# Reading a Binding Site Through Mutants: A Minibinder Against a VapC Ribonuclease

The target is a VapC-family toxin from Alphaproteobacteria, a ribonuclease with a PIN-domain fold.

Target sequence: MVDTFVLDASALLCLLKGEAGAERVLTVLPHAWISAVHLSETYAHLADLGGTEERIAQAIEGLHLRTVPFDALQARAAGMLQPKGKTFGLSLSDCAALALARQREATAMTTHRAWTDLAEPLGVVVELVG

Starting binder, a minibinder: MSEELRKEKEEFRKQLIELKGKASENLRRIIDKFLERLDEVDDEDIEIFKRHVYVLYLIVNLQ

Structure prediction before any mutation:
């Protein structure tokens, strides 16, 4: 079975910043999805570092990463994970990525170690990068 | 290997070397791995390889 991945913002940033984990993220990119919520966080982080909208958009749009809109169904899935996610210190945005990963039976890829504690409780395979 | 594939590989080698000159230390290591693998890329893998080179270009120029 070909593995499918859902990147959170931290994993995508490893690639975009050329940091540890970048090669692994690059390798999985053709099979990767991202929640629009985490895409927004990626834009925000790069803007905070001083990037212009034009340069950031050129880089991110050039990846042709499959972006999943945060519509009512995605909002429901993420929200219904929140009670369990809060006990593990996860934000609503973290739950958006994890819900998407569960929905697509994908590996959630992140730098956040806390996500590995959720593989069994949430039924989401997690891979750490970085 | 076809003449077209050979020419594409030569062009990618030139592009990767140029990108390496602009890249951070971690990105240079990644580019070196791509340079080492380039001779082994065949017609089946060339489109994925092209995609990776383009992404490396975007990242280097974002910096």

The target site is formed mostly by helices. Leu15, Leu16, Leu26, Leu29, Leu46, Ile56 and Leu63 give it a greasy character, while Ala59 and Gly62 leave little side chain in the way. Charge comes from Lys17, Glu19, Glu23 and Arg55, and Pro30 lies in a loop. The binder meets this surface with its second and third helices.

Both the structures and the binding changes described here are predictions from a computational model; none has been observed in an experiment. Mutants rank by predicted binding against the current lead, which at first is the starting design. A mutant that ranks higher becomes the new lead.

## 1. V55I

The mutant carries one replacement, V55I, on the binder's third helix. It ranks level with the current lead, so Val55 stays. Val55 packs against the target's Leu15, Leu26 and Leu63; Ile55 keeps the last two but loses Leu15. Elsewhere, the binder's Arg37 gains a salt bridge with the target's Glu23. Both side chains are nonpolar and similar in size, which probably explains the small effect.

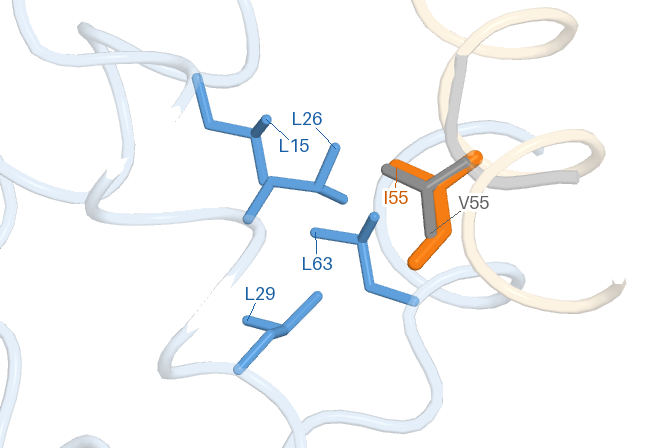
The V55I replacement, with the old side chain in gray, the new one in orange and the target's Leu15, Leu26, Leu29 and Leu63 in blue. Only one of the repeated predictions is pictured each time, with dashes for its possible hydrogen bonds; the text counts only contacts that most of the models share.

## 2. N26D, H52A and V55M

This mutant combines N26D on the second helix with H52A and V55M on the third. It ranks far lower, and the starting design remains the lead. There, Asn26 hydrogen-bonds to the backbone of the target's Gly18 and Glu19, His52 packs on Leu26, and Val55 sits among leucines. The model does not settle on a reliable placement for the mutant, so its new contacts cannot be read. Asp26 would bring negative charge close to Glu19, a likely handicap, but the three effects cannot be separated.

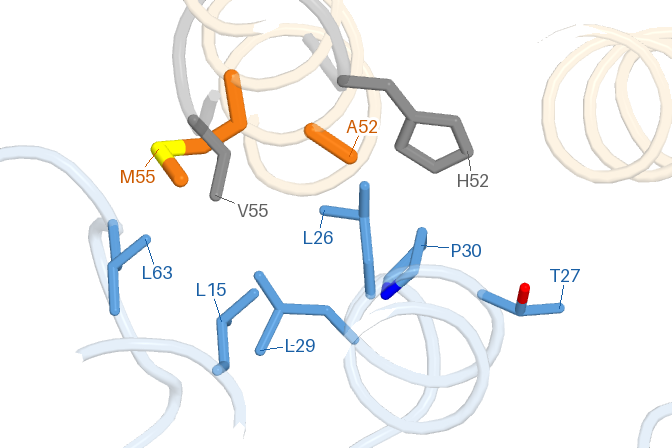
The V55M and H52A replacements beside the target's Leu15, Leu26, Leu29, Pro30 and Leu63.

## 3. F34Y

F34Y, on the second helix, is the only replacement. The mutant ranks about the same as the current lead, and Phe34 is retained. Phenylalanine and tyrosine both pack on the target's Leu26. One contact disappears elsewhere: the hydrogen bond from the backbone of the binder's Asn61 to Arg55. Tyrosine keeps the aromatic ring, which may be why the exchange is tolerated.

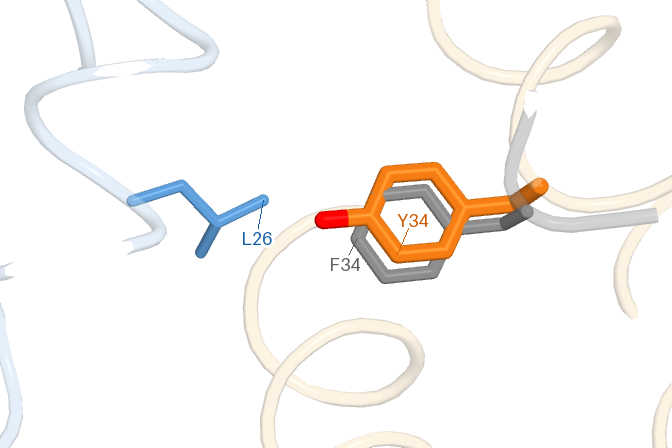
The F34Y replacement beside the target's Leu26.

## 4. N26I, K33W and R51S

Three replacements come together: N26I and K33W on the second helix, and R51S on the third. The mutant ranks far lower and is set aside. In the lead, Asn26 hydrogen-bonds to the backbone of Gly18 and Glu19, Lys33 forms a salt bridge with Glu23, and Arg51 hydrogen-bonds to the backbone of Leu63. No dependable arrangement is predicted for the mutant. Tryptophan cannot supply lysine's positive charge opposite Glu23, which may contribute, though no single replacement can be blamed.

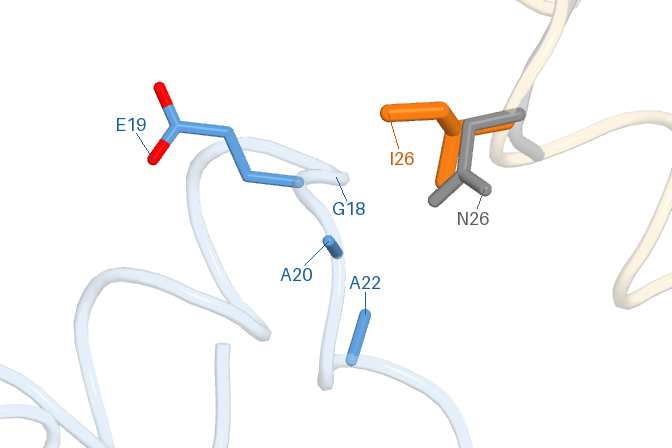
The N26I replacement near the target's Gly18, Glu19, Ala20 and Ala22.

## 5. L62F

The replacement is L62F, near the end of the third helix. This mutant ranks higher and becomes the current lead, carrying Phe62 forward. Leu62 packs on the target's Leu16, Arg55, Ile56 and Ala59. Phe62 gives up Leu16 but reaches Leu46 and keeps the others, along with the hydrogen bond from its own backbone to Arg55. The binder's Ile59 also loses Leu16. A larger, aromatic side chain probably suits this largely nonpolar patch.

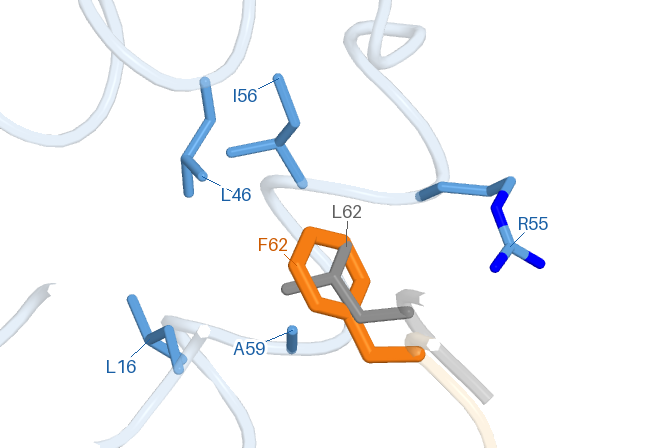
The L62F replacement among the target's Leu16, Leu46, Arg55, Ile56 and Ala59.

## 6. D32T

D32T changes a charged residue on the second helix to a smaller, uncharged one. The result is no real change in rank, and Asp32 stays in the lead. Neither Asp32 nor Thr32 makes a lasting contact with the target. With no partner there to gain or lose, a neutral outcome is reasonable.

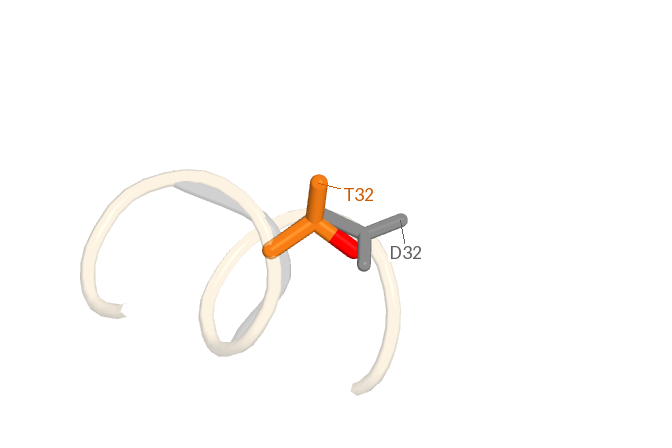
The D32T replacement, with no target residue close enough to be drawn.

## 7. E25P

Here the single replacement is E25P, again on the second helix. The mutant ranks on a par with the current lead, which keeps Glu25. Neither side chain holds a steady contact with the target. Proline often disturbs a helix, yet the prediction shows no clear penalty here; the contacts say only that this position lies outside the working interface.

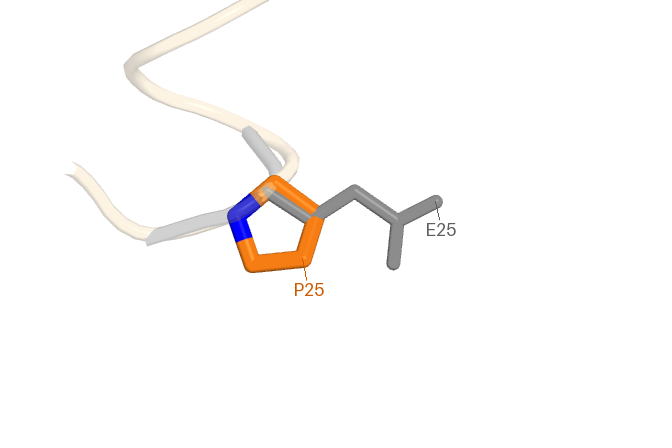
The E25P replacement, with no target residue close enough to be drawn.

## 8. F34W

F34W puts a larger aromatic residue on the second helix. The mutant ranks far lower, and Phe34 remains. Trp34 still packs on the target's Leu26 and even adds a hydrogen bond to Glu23. Meanwhile, the binder's Arg51 loses its hydrogen bond to the backbone of Leu63, and His52 loses one to the backbone of Leu26. Tryptophan's extra bulk may disturb these neighbors, at a cost its new bond does not repay.

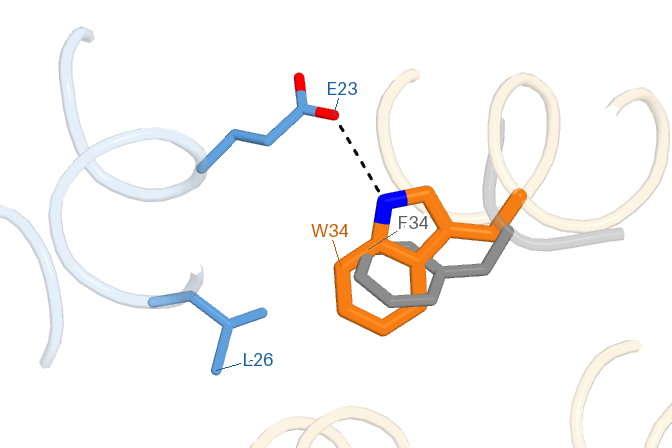
The F34W replacement beside the target's Glu23 and Leu26.

## 9. I30F and L58R

I30F on the second helix is paired with L58R on the third. The pair ranks far lower than the current lead, and neither replacement is kept. Ile30 packs on the target's Ala22 and Glu23, and Leu58 on Gly62. The mutant's placement is too uncertain for its contacts to be trusted. A charged arginine is probably a poor substitute for leucine beside Gly62, but the pairing leaves the share of each replacement unknown.

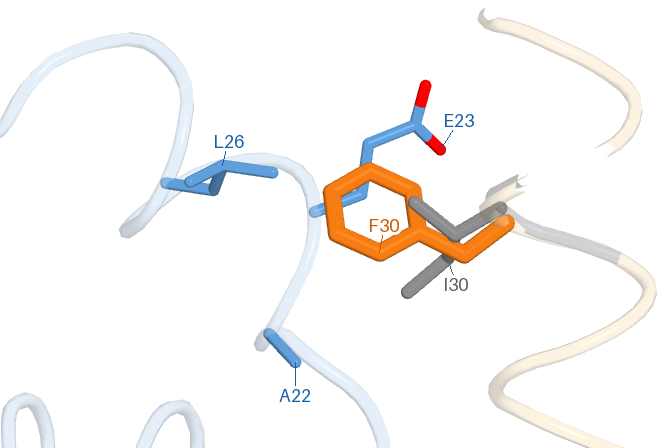
The I30F replacement laid onto the earlier design's pose, near the target's Ala22, Glu23 and Leu26.

## 10. F34W, V55L and F62R

This mutant joins F34W on the second helix to V55L and F62R on the third. It ranks far lower, leaving the lead unchanged. Phe34 packs on Leu26, Val55 fits among Leu15, Leu26, Leu29 and Leu63, and Phe62 covers Leu46, Arg55, Ile56 and Ala59. The model offers no trustworthy pose for the mutant. F34W alone already ranks far lower against this same lead; Arg62 may add a further problem by placing positive charge near the target's Arg55.

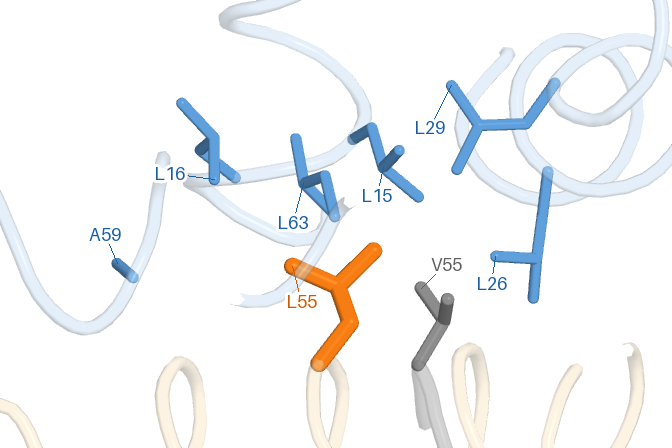
The V55L replacement among the target's Leu15, Leu16, Leu26, Leu29, Ala59 and Leu63.

## 11. I48E, L58A and F62L

All three replacements, I48E, L58A and F62L, lie on the third helix. The mutant ranks far lower, so the lead keeps Ile48, Leu58 and Phe62. Ile48 only grazes Pro30, and Glu48 has no steady contact. Ala58 touches Ala59 as well as Gly62. Leu62 regains Leu16 but loses Arg55, including the backbone hydrogen bond. Hydrogen bonds from the binder's Asn26 to Glu19, Arg51 to Leu63 and Gln63 to Leu16 also vanish, while Asn26 gains packing on Gly18 and Ile59 on Leu16. Smaller side chains at 58 and 62 probably cover less nonpolar surface, though the shares remain unresolved.

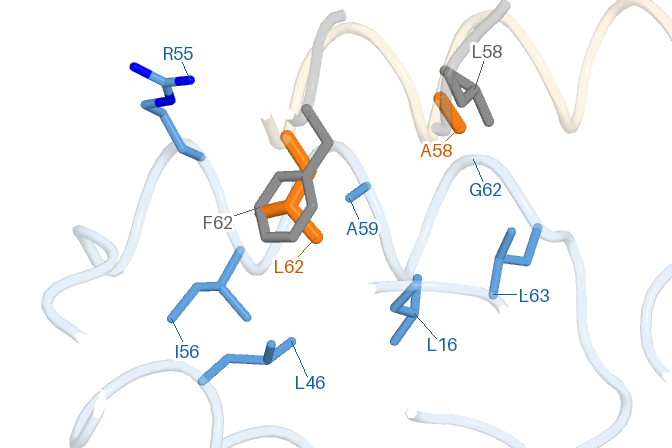
The F62L and L58A replacements near the target's Leu16, Leu46, Arg55, Ile56, Ala59, Gly62 and Leu63.

## 12. R51Y and I59V

R51Y and I59V are both on the third helix. Together they rank higher, and both enter the current lead. Arg51 packs on Pro30 and hydrogen-bonds to the backbone of Leu63; Tyr51 preserves both contacts and adds Leu29. Val59 retains Ile59's packing on Leu15. The binder's Tyr54 gains a hydrogen bond to the backbone of Gly62, while Phe62 loses Ile56. Tyrosine's aromatic ring may suit Leu29 and Pro30 better than a charged chain, but the pair is not tested apart.

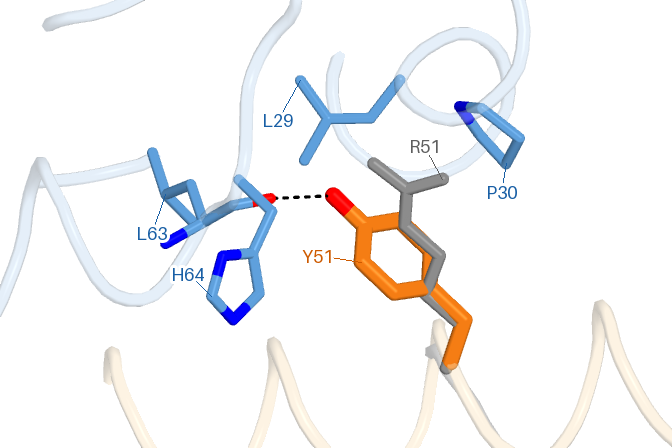
The R51Y replacement near the target's Leu29, Pro30, Leu63 and His64.

## 13. N26D and L58Y

The second helix receives N26D and the third L58Y. This mutant ranks far lower, and the lead stands. Asn26's hydrogen bonds to the backbone of Gly18 and Glu19 are gone; Asp26 makes only marginal contact with Gly18, Glu19 and Ala20. Tyr58, like Leu58, packs on Ala59 and Gly62. Gains by Val59 on Leu16 and Phe62 on Ile56 do not rescue the rank. Negative charge beside Glu19 is a plausible part of the trouble, although L58Y may contribute.

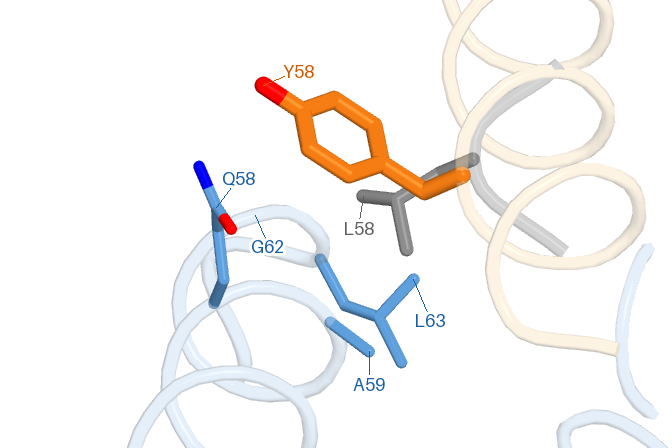
The L58Y replacement near the target's Gln58, Ala59, Gly62 and Leu63.

## 14. S24N, N26I and Y54H

S24N lies in a loop, N26I on the second helix and Y54H on the third. The combination ranks higher, and all three replacements carry forward in the new lead. Ser24 has no steady contact, whereas Asn24 hydrogen-bonds to the backbone of Gly18. Ile26 gives up Asn26's hydrogen bonds and packs on Glu19. His54 keeps Tyr54's hydrogen bond to the backbone of Gly62 but not its packing there. Val59 gains Leu16 and Phe62 gains Ile56. Asn24 may partly compensate for the polar contacts lost at 26; the individual contributions are unknown.

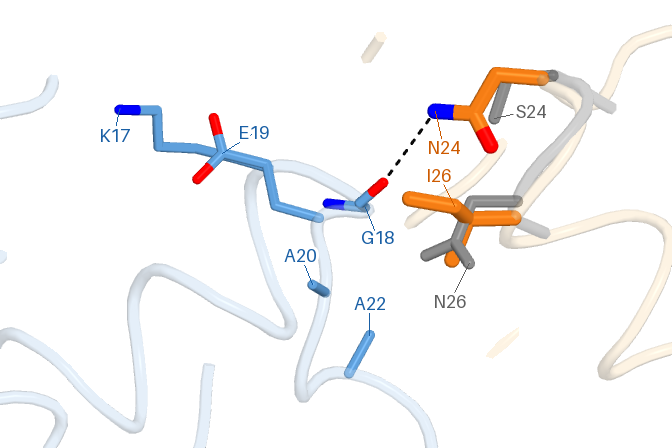
The N26I and S24N replacements near the target's Lys17, Gly18, Glu19, Ala20 and Ala22.

## 15. V55A, L56V and F62S

V55A, L56V and F62S all shorten side chains on the third helix. The mutant ranks far lower, and none is adopted. In the lead, Val55 packs on Leu15, Leu26, Leu29 and Leu63, Leu56 on Leu26, and Phe62 on Leu46, Arg55, Ile56 and Ala59. The mutant has no reliable predicted pose. Lost nonpolar surface is a likely common factor, but the replacements cannot be ranked among themselves.

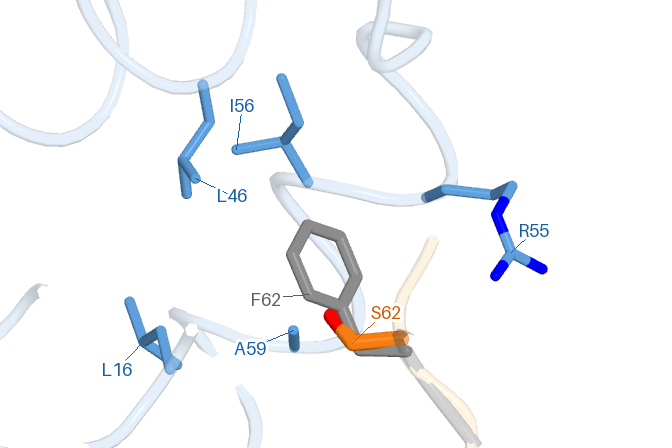
The F62S replacement laid onto the earlier design's pose, near the target's Leu16, Leu46, Arg55, Ile56 and Ala59.

## 16. L27Y and Q63F

L27Y sits on the second helix, and Q63F in the loop at the chain's end. The mutant ranks lower, so Leu27 and Gln63 remain. Tyr27 keeps packing on Gly18 and adds hydrogen bonds to the backbone of Leu15, Leu16 and Gly18. Phe63 loses Gln63's hydrogen bond to the backbone of Leu16 but packs on Lys17 and Leu46. Ile26 also gains Gly18. These contacts do not explain the decline.

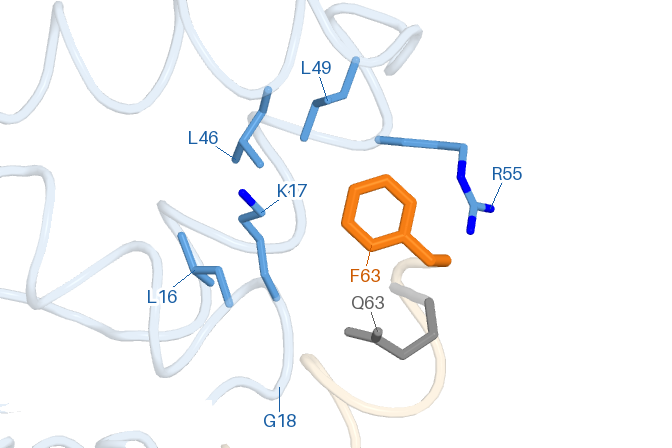
The Q63F replacement near the target's Leu16, Lys17, Gly18, Leu46, Leu49 and Arg55.

## 17. D43E and I48E

D43E is in a loop and I48E on the third helix. The mutant neither gains nor loses rank appreciably, and the current lead is unchanged. Asp43 and Glu43 both lack steady target contacts. Ile48 also has none in this lead, while Glu48 packs on Pro30. D43E preserves the negative charge away from the interface, so little effect there is unsurprising; the new contact at 48 brings no clear benefit.

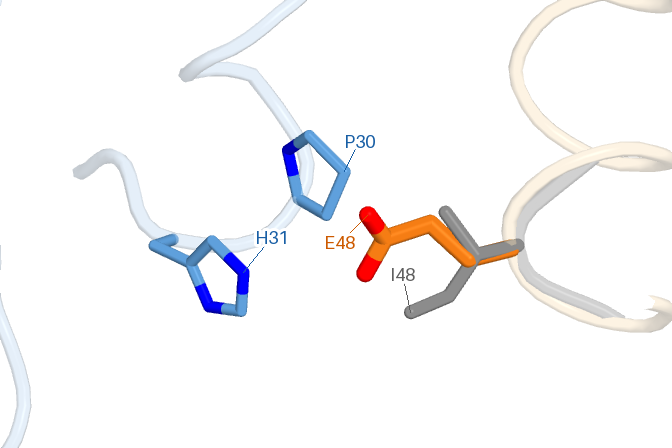
The I48E replacement near the target's Pro30 and His31.

## 18. I30Y, H52T and Q63L

I30Y on the second helix joins H52T on the third and Q63L in the terminal loop. The mutant ranks far lower, and the lead is retained. Tyr30 exchanges Ala22 for Leu26 while keeping Glu23. Thr52 loses His52's packing on Leu26 and Pro30 and its hydrogen bond to the backbone of Leu26. Leu63 packs on Lys17 but loses the hydrogen bond to the backbone of Leu16. Lys33 loses Glu23 entirely, and Leu27 loses Gly18, despite gains by Leu58 on Ala59 and Phe62 on Leu16. Threonine's smaller size may explain the loss at 52, but not the whole result.

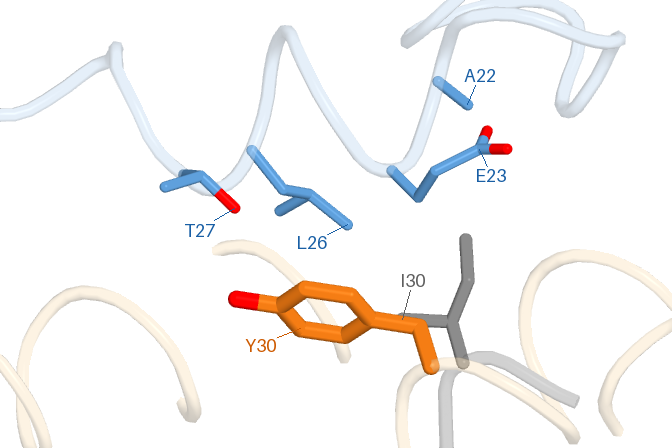
The I30Y replacement near the target's Ala22, Glu23, Leu26 and Thr27.

## The final design

The best design overall is the mutant with S24N, N26I and Y54H, built on L62F, R51Y and I59V. It ranks far higher than the starting design, and its interface is predicted with confidence.

Final binder: MSEELRKEKEEFRKQLIELKGKANEILRRIIDKFLERLDEVDDEDIEIFKYHVHVLYLVVNFQ

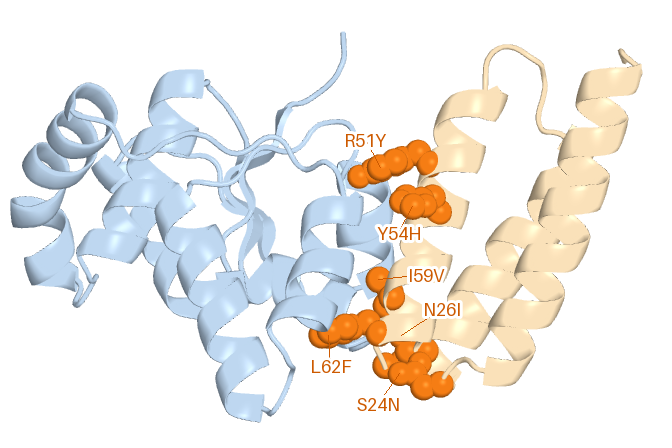
The whole final complex, with the target in pale blue, the binder in pale orange and the side chains that differ from the start as orange spheres.

## What this target wants from a binder

The predictions favor a nonpolar core on the third helix. Position 62 has the clearest lesson: phenylalanine ranks above leucine when tested alone, covering Leu46, Arg55, Ile56 and Ala59. Position 55 wants a compact nonpolar residue; valine and isoleucine rank alike, while methionine, leucine and alanine appear only in failing combinations. Leucine remains the choice at 58, though its alternatives were never tested alone.

On the second helix, position 34 favors phenylalanine or tyrosine against Leu26; tryptophan alone brings a large drop. Keep Lys33 opposite Glu23 and Ile30 beside it, with the caution that their alternatives came in mixed mutants. His52 deserves similar care, since both mutants that replace it rank far lower.

Around the edge, Tyr51 suits Leu29, Pro30 and the backbone of Leu63, in a pairing with Val59. Asn24 and Ile26 work together with His54 near Gly18, Glu19 and Gly62. Ile26 also appears in a failing mutant, so its value may depend on its companions. Avoid aspartate at 26: both mutants carrying it rank far lower, although neither isolates it. Gln63 is best left alone for now.

Positions 25 and 32 tolerate the single replacements tried, and 43 and 48 accept glutamate together in the later lead. Effort is better spent where side chains meet the target.